User: The target is acetolactate synthase from Edaphobacter: MVWTYRITAVARPRLVMRLAQVYDQHLLEIDRMSIVRERDVTAVRIEVQCDEYLAHRIHAKLYRLTDIAHVELSNAQEGIVSEGDIPSPNAPSQFDPMTPQP
The starting binder is this nanobody: QVQLQESGGGLVQTGGSLRLSCKASGRTFSKDSFAWSRQAPGKQREFVASIWYKGGSTYYSGSVKGRFTVSRDNAKETVYLQMNDLKPEDSAVYYCAAIVPAPGGPWGPLAIYWGRGTQVTVSS

Computed backbone of the complex, before any changes:
């Protein structure tokens, strides 16, 4: 399943490497990545292939990183998938996708 | 292209409040995310706050968290920065930015456009 992450962050040294490390720690290869940095703001798009459970775990890890302001997870598998539409996972009772953290 | 106009800056005493506005035009406002940054004379520009295009998710730098609130009104195409309990170190030019999906589909680069800024001066 193909997943897209849209990330807004404070521009800091090594931010892109820190983002990539999250995927590497889960043995995922990044299929596509685009980066725009303007002054103190960075916007990043990342595409990976993984199951839905892992995609949501990565999403939860990303928004807890220092300097990450926003993370959106979307599925591009259907031709009508809009950014921000994420299928509801069968998540463990401890997982709460409804509460983004600074 | 998006055009951004900040307003609401001025002179205020320590402990006071100001509300900045950022009027955006020239695009579909509801699909854009926004950020506020500030720059004091002789210092590097620093991130202040941001608001996501969907769901009202917000993020704040540590120096302003709890004192500043970012919000948006999609109908008025305007982003706000409510600044409370202002301190002399908050004195700066405040800039609004739009974070915009770039042309070329979902894998084109995002684009970031900056406004011209509004001066905030906090007196002792």
């Amino acid at each position: 399943m193909v997943w897209t992450y849209r990330i807004t962050a404070v521009a800091r040294p090594r931010l892109v490497m820190r983002l990539a490390q999250v995927y590497d720690q889960h043995l995922l290869e990044i299929d596509r990545m685009s980066i725009v940095r303007e002054r103190d703001v960075t916007a990043v798009r990342i595409e990976v292939q993984c199951d839905e459970y892992l995609a949501h775990r990565i999403h939860a890890k990303l928004y807890r990183l220092t300097d990450i302001a926003h993370v959106e997870l979307s599925n591009a598998q259907e031709g009508i998938v809009s950014e921000g539409d994420i299928p509801s996972p069968n998540a463990p009772s401890q997982f709460d996708p409804m509460t983004p953290q600074p | 292209q998006v055009q951004l106009q900040e307003s609401g800056g001025g002179l205020v005493q320590t402990g006071g409040s100001l509300r900045l506005s950022c009027k955006a035009s020239g695009r579909t406002f509801s699909k854009d995310s926004f950020a506020w940054s500030r720059q004091a004379p002789g210092k590097q520009r620093e991130f202040v706050a941001s608001i996501w295009y969907k769901g009202g998710s917000t993020y704040y730098s540590g120096s302003v968290k709890g004192r500043f609130t970012v919000s948006r009104d999609n109908a008025k195409e305007t982003v706000y920065l409510q600044m409370n309990d202002l301190k002399p170190e908050d004195s700066a030019v405040y800039y609004c930015a739009a974070i915009v999906p770039a042309p070329g589909g979902p894998w084109g680069p995002l684009a970031i456009y900056w406004g011209r800024g509004t001066q905030v001066t906090v007196s002792s």

Expert: All structures and binding effects discussed here are computed rather than measured.

User: Numbering each chain sequentially, is the binder mutation I51A harmful or helpful to the complex?

Expert: Harmful, the predictions say. I51 in CDR2 only grazes target H70, yet with alanine no reliable binding arrangement emerges. The isoleucine may support the loop's shape. The starting design remains the parent sequence.

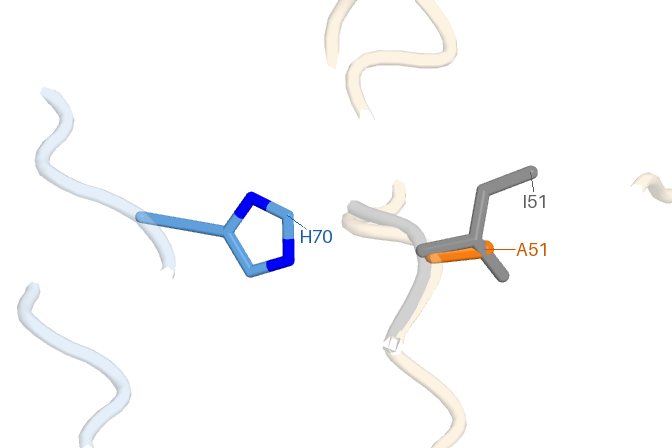
I51A overlaid on the earlier pose near target H70, with the old side chain gray, the new one orange and target residues blue. Only one of the repeated predictions is pictured each time, with dashes for its possible hydrogen bonds; the discussion ignores those that don't recur across predictions.

User: How does I99Y look for binding?

Expert: Very poor; predicted binding deteriorates sharply. I99 in CDR3 rests against target V41, while the tyrosine variant cannot be placed with confidence. A bulky ring may not fit this small hydrophobic contact.

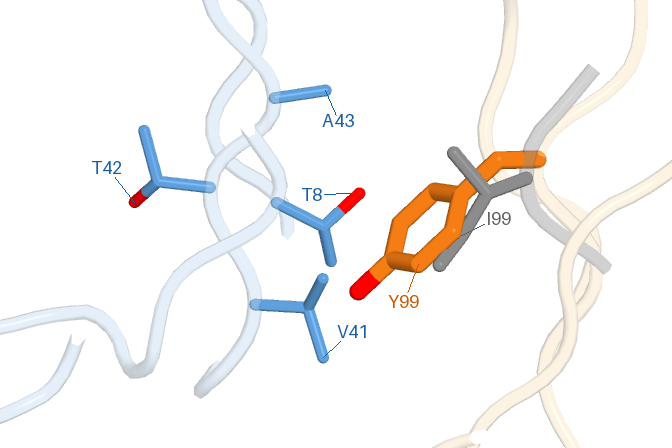
I99Y overlaid on the earlier pose, with target T8, V41 and A43.

User: Will Y59F let the binder engage the target more strongly?

Expert: No, less strongly, by prediction. Y59 in CDR2 lies against target I68, A69 and P102, and with phenylalanine the docking becomes uncertain. Only a hydroxyl is removed, but it has no identified hydrogen bond to the target, so the contacts leave the loss unexplained.

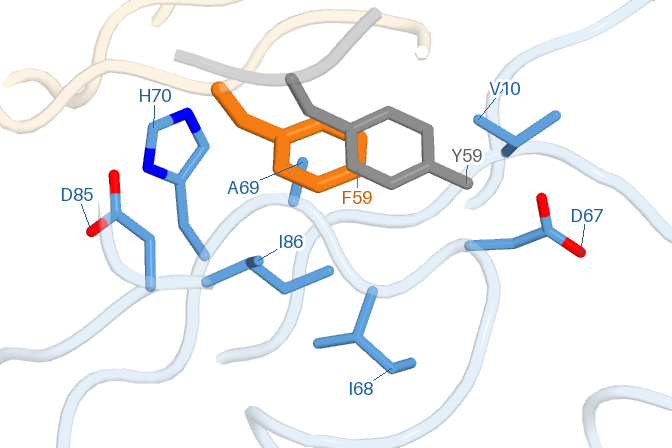
Y59F with target V10, I68, A69 and H70.

User: What is the expected effect of A102L+A111K?

Expert: It is expected to enhance binding greatly. In CDR3, A111 brushes target V36 and A102 has no stable contact; neither replacement touches the target consistently. Binder F47, Y59 and W107 gain contacts with target D40, V10 and S34, respectively, while W107 leaves target T4 and binder L110 leaves target V36 and A43. The effect may come indirectly through loop shape, and neither mutation can be credited alone. This becomes the parent sequence.

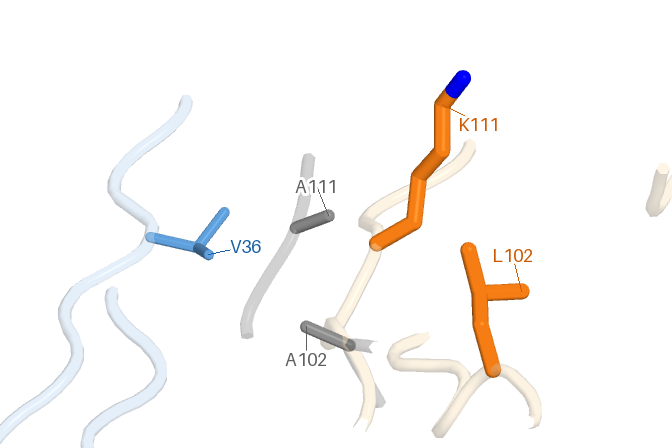
A102L+A111K with target V36.

User: What is the expected affinity change for K31G?

Expert: None to speak of is predicted. Lysine and glycine at this CDR1 position both just skim target R6, so the side chain seems to contribute little. The mutation is not kept.

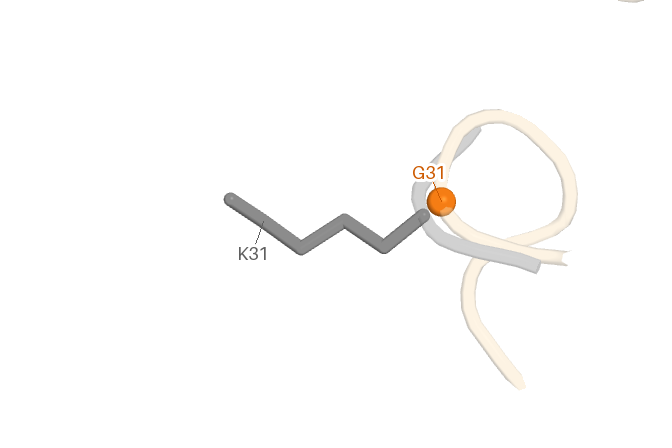
K31G, with no target residue close enough to draw.

User: Would you expect I99Y to loosen the hold of this newer parent sequence?

Expert: Yes, the modelled hold loosens greatly. Isoleucine's contact with target V41 again gives way to an uncertain arrangement. The same result in two backgrounds suggests the site has little room for tyrosine.

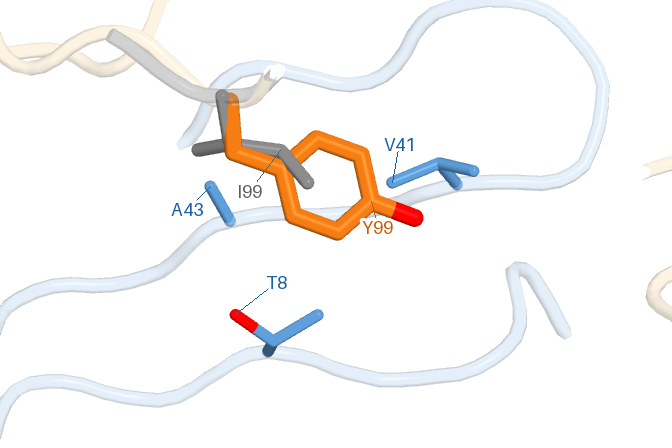
I99Y overlaid on the parent's pose, with target T8, V41 and A43.

User: Is Y53F+Y59F harmful or helpful?

Expert: Very harmful, as computed. In the parent's CDR2, Y53 touches target R6 and hydrogen-bonds to target E72, while Y59 covers target V10, I68 and A69. Without both hydroxyls, no dependable complex is found. Y59F was unfavorable alone earlier, so Y53F's share is unknown.

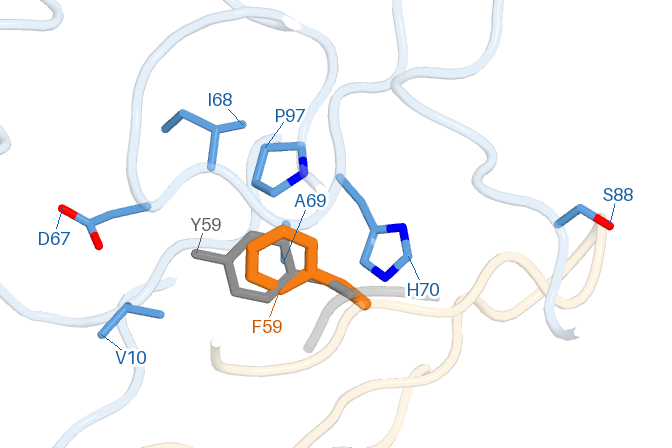
Y59F from this pair, with target V10, I68, A69 and H70.

User: How does W52S+Y53W look for binding?

Expert: Unremarkable, with predicted binding unchanged. W52 in CDR2 spans target R6, H70 and E72, whereas serine retains only H70. W53 keeps tyrosine's contacts with R6 and E72, including a hydrogen bond to E72. Binder K31 and I51 gain backbone hydrogen bonds to target R6 and H70, respectively, perhaps offsetting the lost surface. The parent sequence stays.

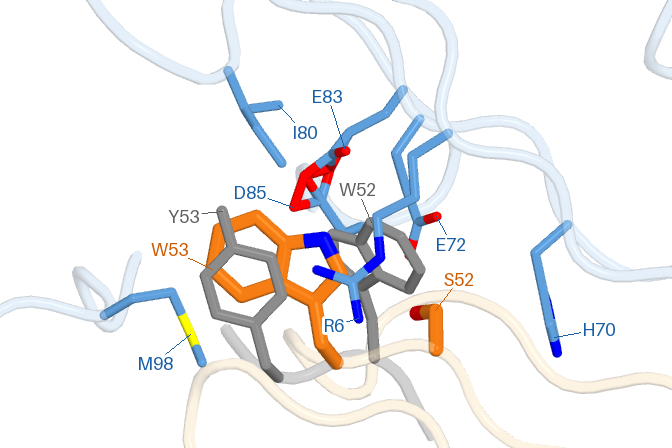
W52S+Y53W with target R6, H70 and E72.

User: Will T58M let the binder engage more strongly?

Expert: No, much less strongly in the model. Either residue at this CDR2 position makes only slight contact with target H70, but the binder repositions. The longer methionine may disturb how the loop sits, though the contacts do not show why.

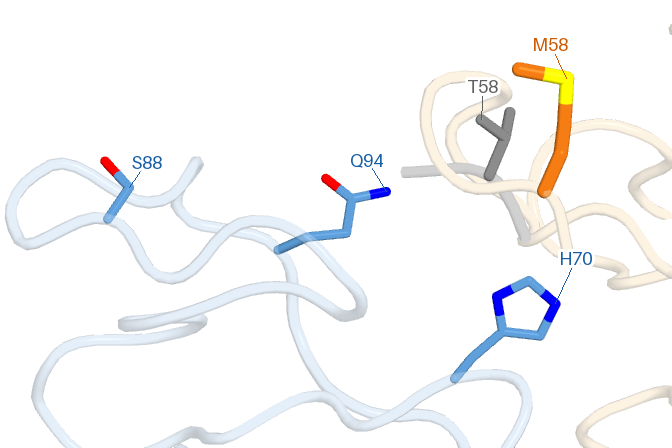
T58M with target H70, S88 and Q94.

User: What is the expected effect of W52G?

Expert: It is expected to enhance binding. Tryptophan's contacts with target R6, H70 and E72 shrink to a light touch on the last two. Binder K31, I51 and Y53 gain backbone hydrogen bonds to target R6, H70 and E72, respectively, although Y53's side-chain bond and binder W107's contact with target S34 disappear.

Removing the ring may let the backbone approach the target strand. Two of those bonds also form with W52S+Y53W without a net gain, so glycine's flexibility or the bond to E72 may matter too. W52G joins the parent sequence.

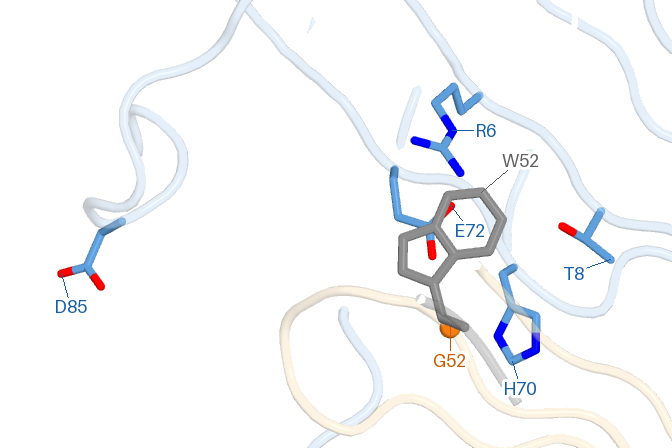
W52G with target R6, T8, H70 and E72.

User: What is the expected affinity change for G55R?

Expert: Essentially none is expected. Neither glycine nor arginine at this CDR2 position holds a contact with the target, so the added charge finds no lasting partner. It is not carried forward.

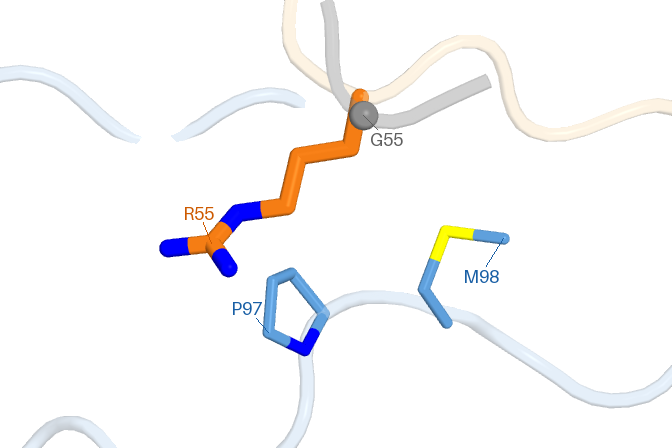
G55R with target P97 and M98.

User: Would you expect P101E to loosen the hold?

Expert: No, it is predicted to tighten it. P101 in CDR3 leans on target R6, while glutamate forms salt bridges with both target R6 and R45, a natural match for these positive charges.

The binder resettles: its I99 reaches target A43, its W107 hydrogen-bonds to target S34, and its L110 also meets S34. Binder K31 loses its bond to target R6, and binder K54 lets go of target E72 and L73. P101E enters the parent sequence.

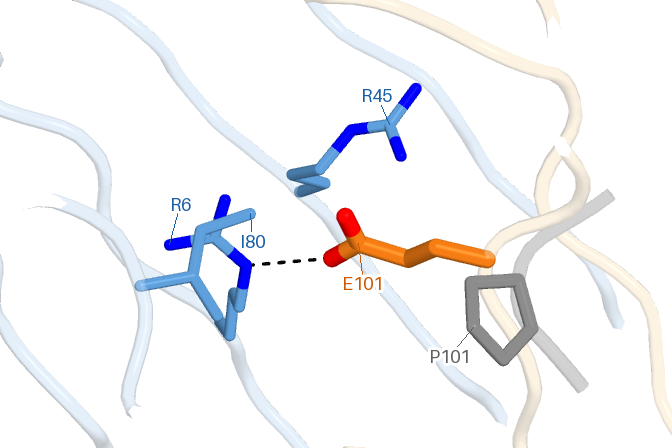
P101E with target R6, R45 and I80.

User: Is S30L harmful or helpful?

Expert: Neither; it is computed to be roughly neutral. The binder moves, but neither residue at this CDR1 position stays in contact with the target, so leucine has no evident surface to cover. It is dropped.

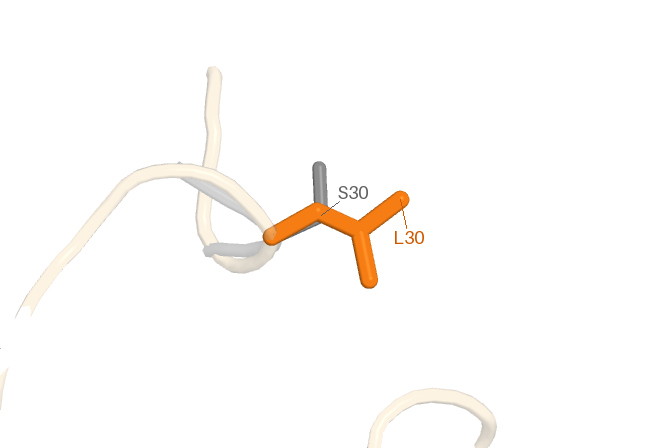
S30L with the old binder overlaid on the new pose and no target residue close enough to draw.

User: How does G55E+T58V look for binding?

Expert: Unremarkable; modelled binding stays about level. E55 newly grazes target Q94, and V58 brushes target A69 instead of H70. As the binder shifts, its K54 regains target E72 and L73, but its I51 and S57 lose hydrogen bonds to target H70, and its I99 leaves target V41. These changes may cancel out. Neither mutation is kept.

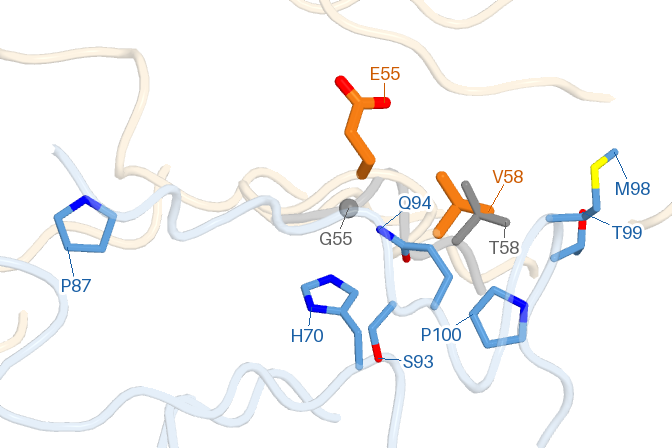
G55E+T58V with target H70, P87 and Q94.

User: Will S30Y let the binder engage more strongly?

Expert: No, about as strongly, by prediction. Tyrosine, like serine, finds no lasting target contact. In an altered placement, binder S33 gains a hydrogen bond to target T8 while binder Y53 loses its backbone bond to target E72. The parent sequence stands.

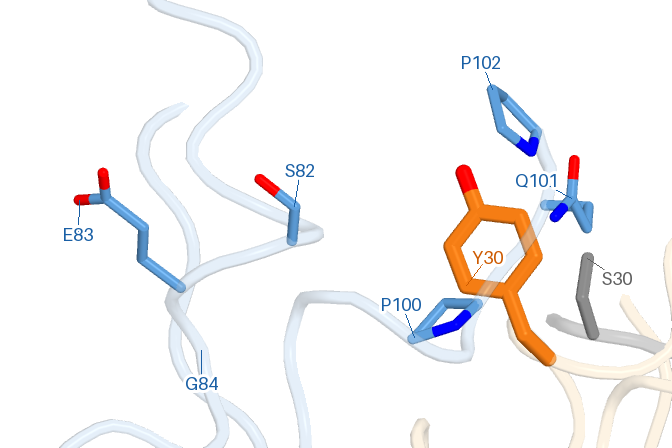
S30Y with target S82, E83 and G84.

User: What is the expected effect of E101G?

Expert: It is expected to diminish binding. Glycine gives up both salt bridges and scarcely reaches target R6 and R45. The binder shifts and its K31 regains a backbone bond to R6, but its I99 loses target A43 and its W107 loses the bond to target S34. This suggests that glutamate's benefit comes from its side chain rather than from simply removing proline. E101 stays.

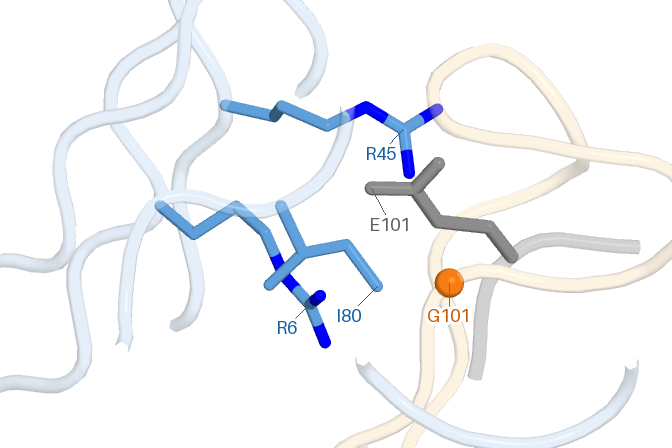
E101G with target R6, R45 and I80.

User: What is the expected affinity change for K31N?

Expert: No appreciable change is predicted. K31 now grazes target V81 and S82, and asparagine loses even that. The binder moves, making the same hydrogen-bond trade as with S30Y. The mutation is not adopted.

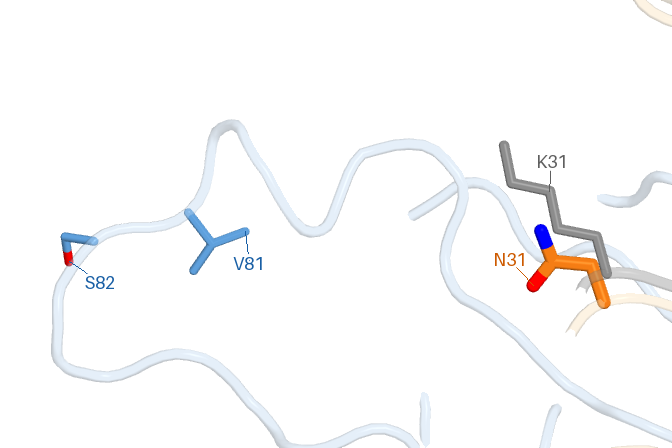
K31N with target V81 and S82.

User: Would you expect S30L+K31Q to loosen the hold?

Expert: No, the predicted hold is unchanged. Position 30 still has no stable partner, and Q31 keeps only the faint contact with target V81. The binder shifts and its Y53 loses the backbone bond to target E72, at no apparent cost. The parent sequence is retained.

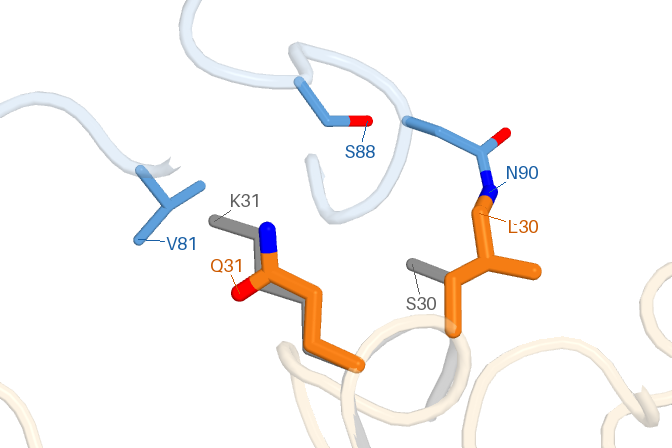
S30L+K31Q with the old binder overlaid on the new pose, showing target V81, S88 and N90.

User: Is T58I+L110A harmful or helpful?

Expert: Very harmful, according to the predictions. L110 in CDR3 covers target S34, V36, A43 and V44, while alanine only skims V36 and A43. I58, like threonine, just brushes target H70. The binder shifts, losing its Y53 backbone bond to target E72, its I99 contact with target A43 and its W107 bond to target S34. Lost hydrophobic packing is a plausible cause, but T58M was also unfavorable, so either mutation could contribute.

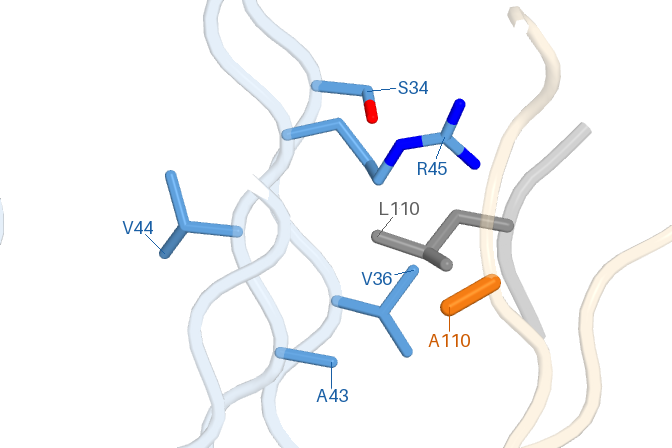
L110A from this pair, with target S34, V36, A43 and V44.

User: Which design comes out best, and what does this target want?

Expert: The best carries W52G+P101E+A102L+A111K and is predicted to bind far better than the start, with a confidently modelled interface: QVQLQESGGGLVQTGGSLRLSCKASGRTFSKDSFAWSRQAPGKQREFVASIGYKGGSTYYSGSVKGRFTVSRDNAKETVYLQMNDLKPEDSAVYYCAAIVELPGGPWGPLKIYWGRGTQVTVSS

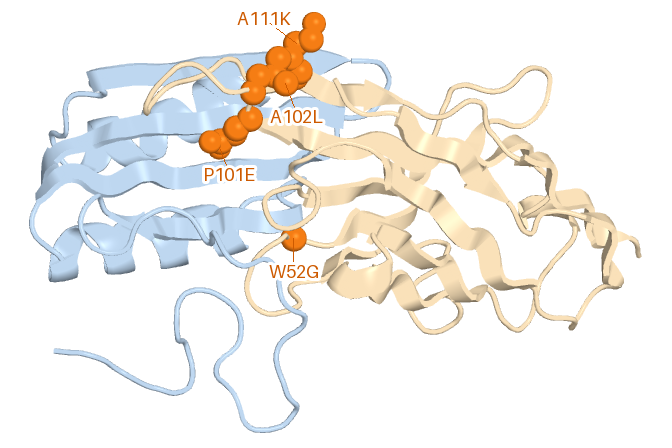
The final complex, with the target pale blue, the binder pale orange and side chains that differ from the start as orange spheres.

The predictions favor glutamate at binder position 101, bridging target R6 and R45. Binder I99, L110 and I112 supply aliphatic side chains to the patch around target V36, V41 and A43, while binder W107 lies across target R32 and R45 to E47. L102 and K111 are favored as a pair, apparently indirectly.

In CDR2, they favor glycine at 52, with the neighboring backbone bonding to target H70 and E72, and tyrosine at 59 against target V10, I68 and A69. Binder S50 and S57 also hydrogen-bond to H70. Framework S37, F47 and W114 engage target E38 to V41, though these positions go untested.

Binder positions 30, 31 and 55 tolerate the substitutions tried without a predicted gain. The predictions disfavor tyrosine at 99, glycine at 101, alanine at 51, phenylalanine at 59 and methionine at 58, along with T58I+L110A as a pair.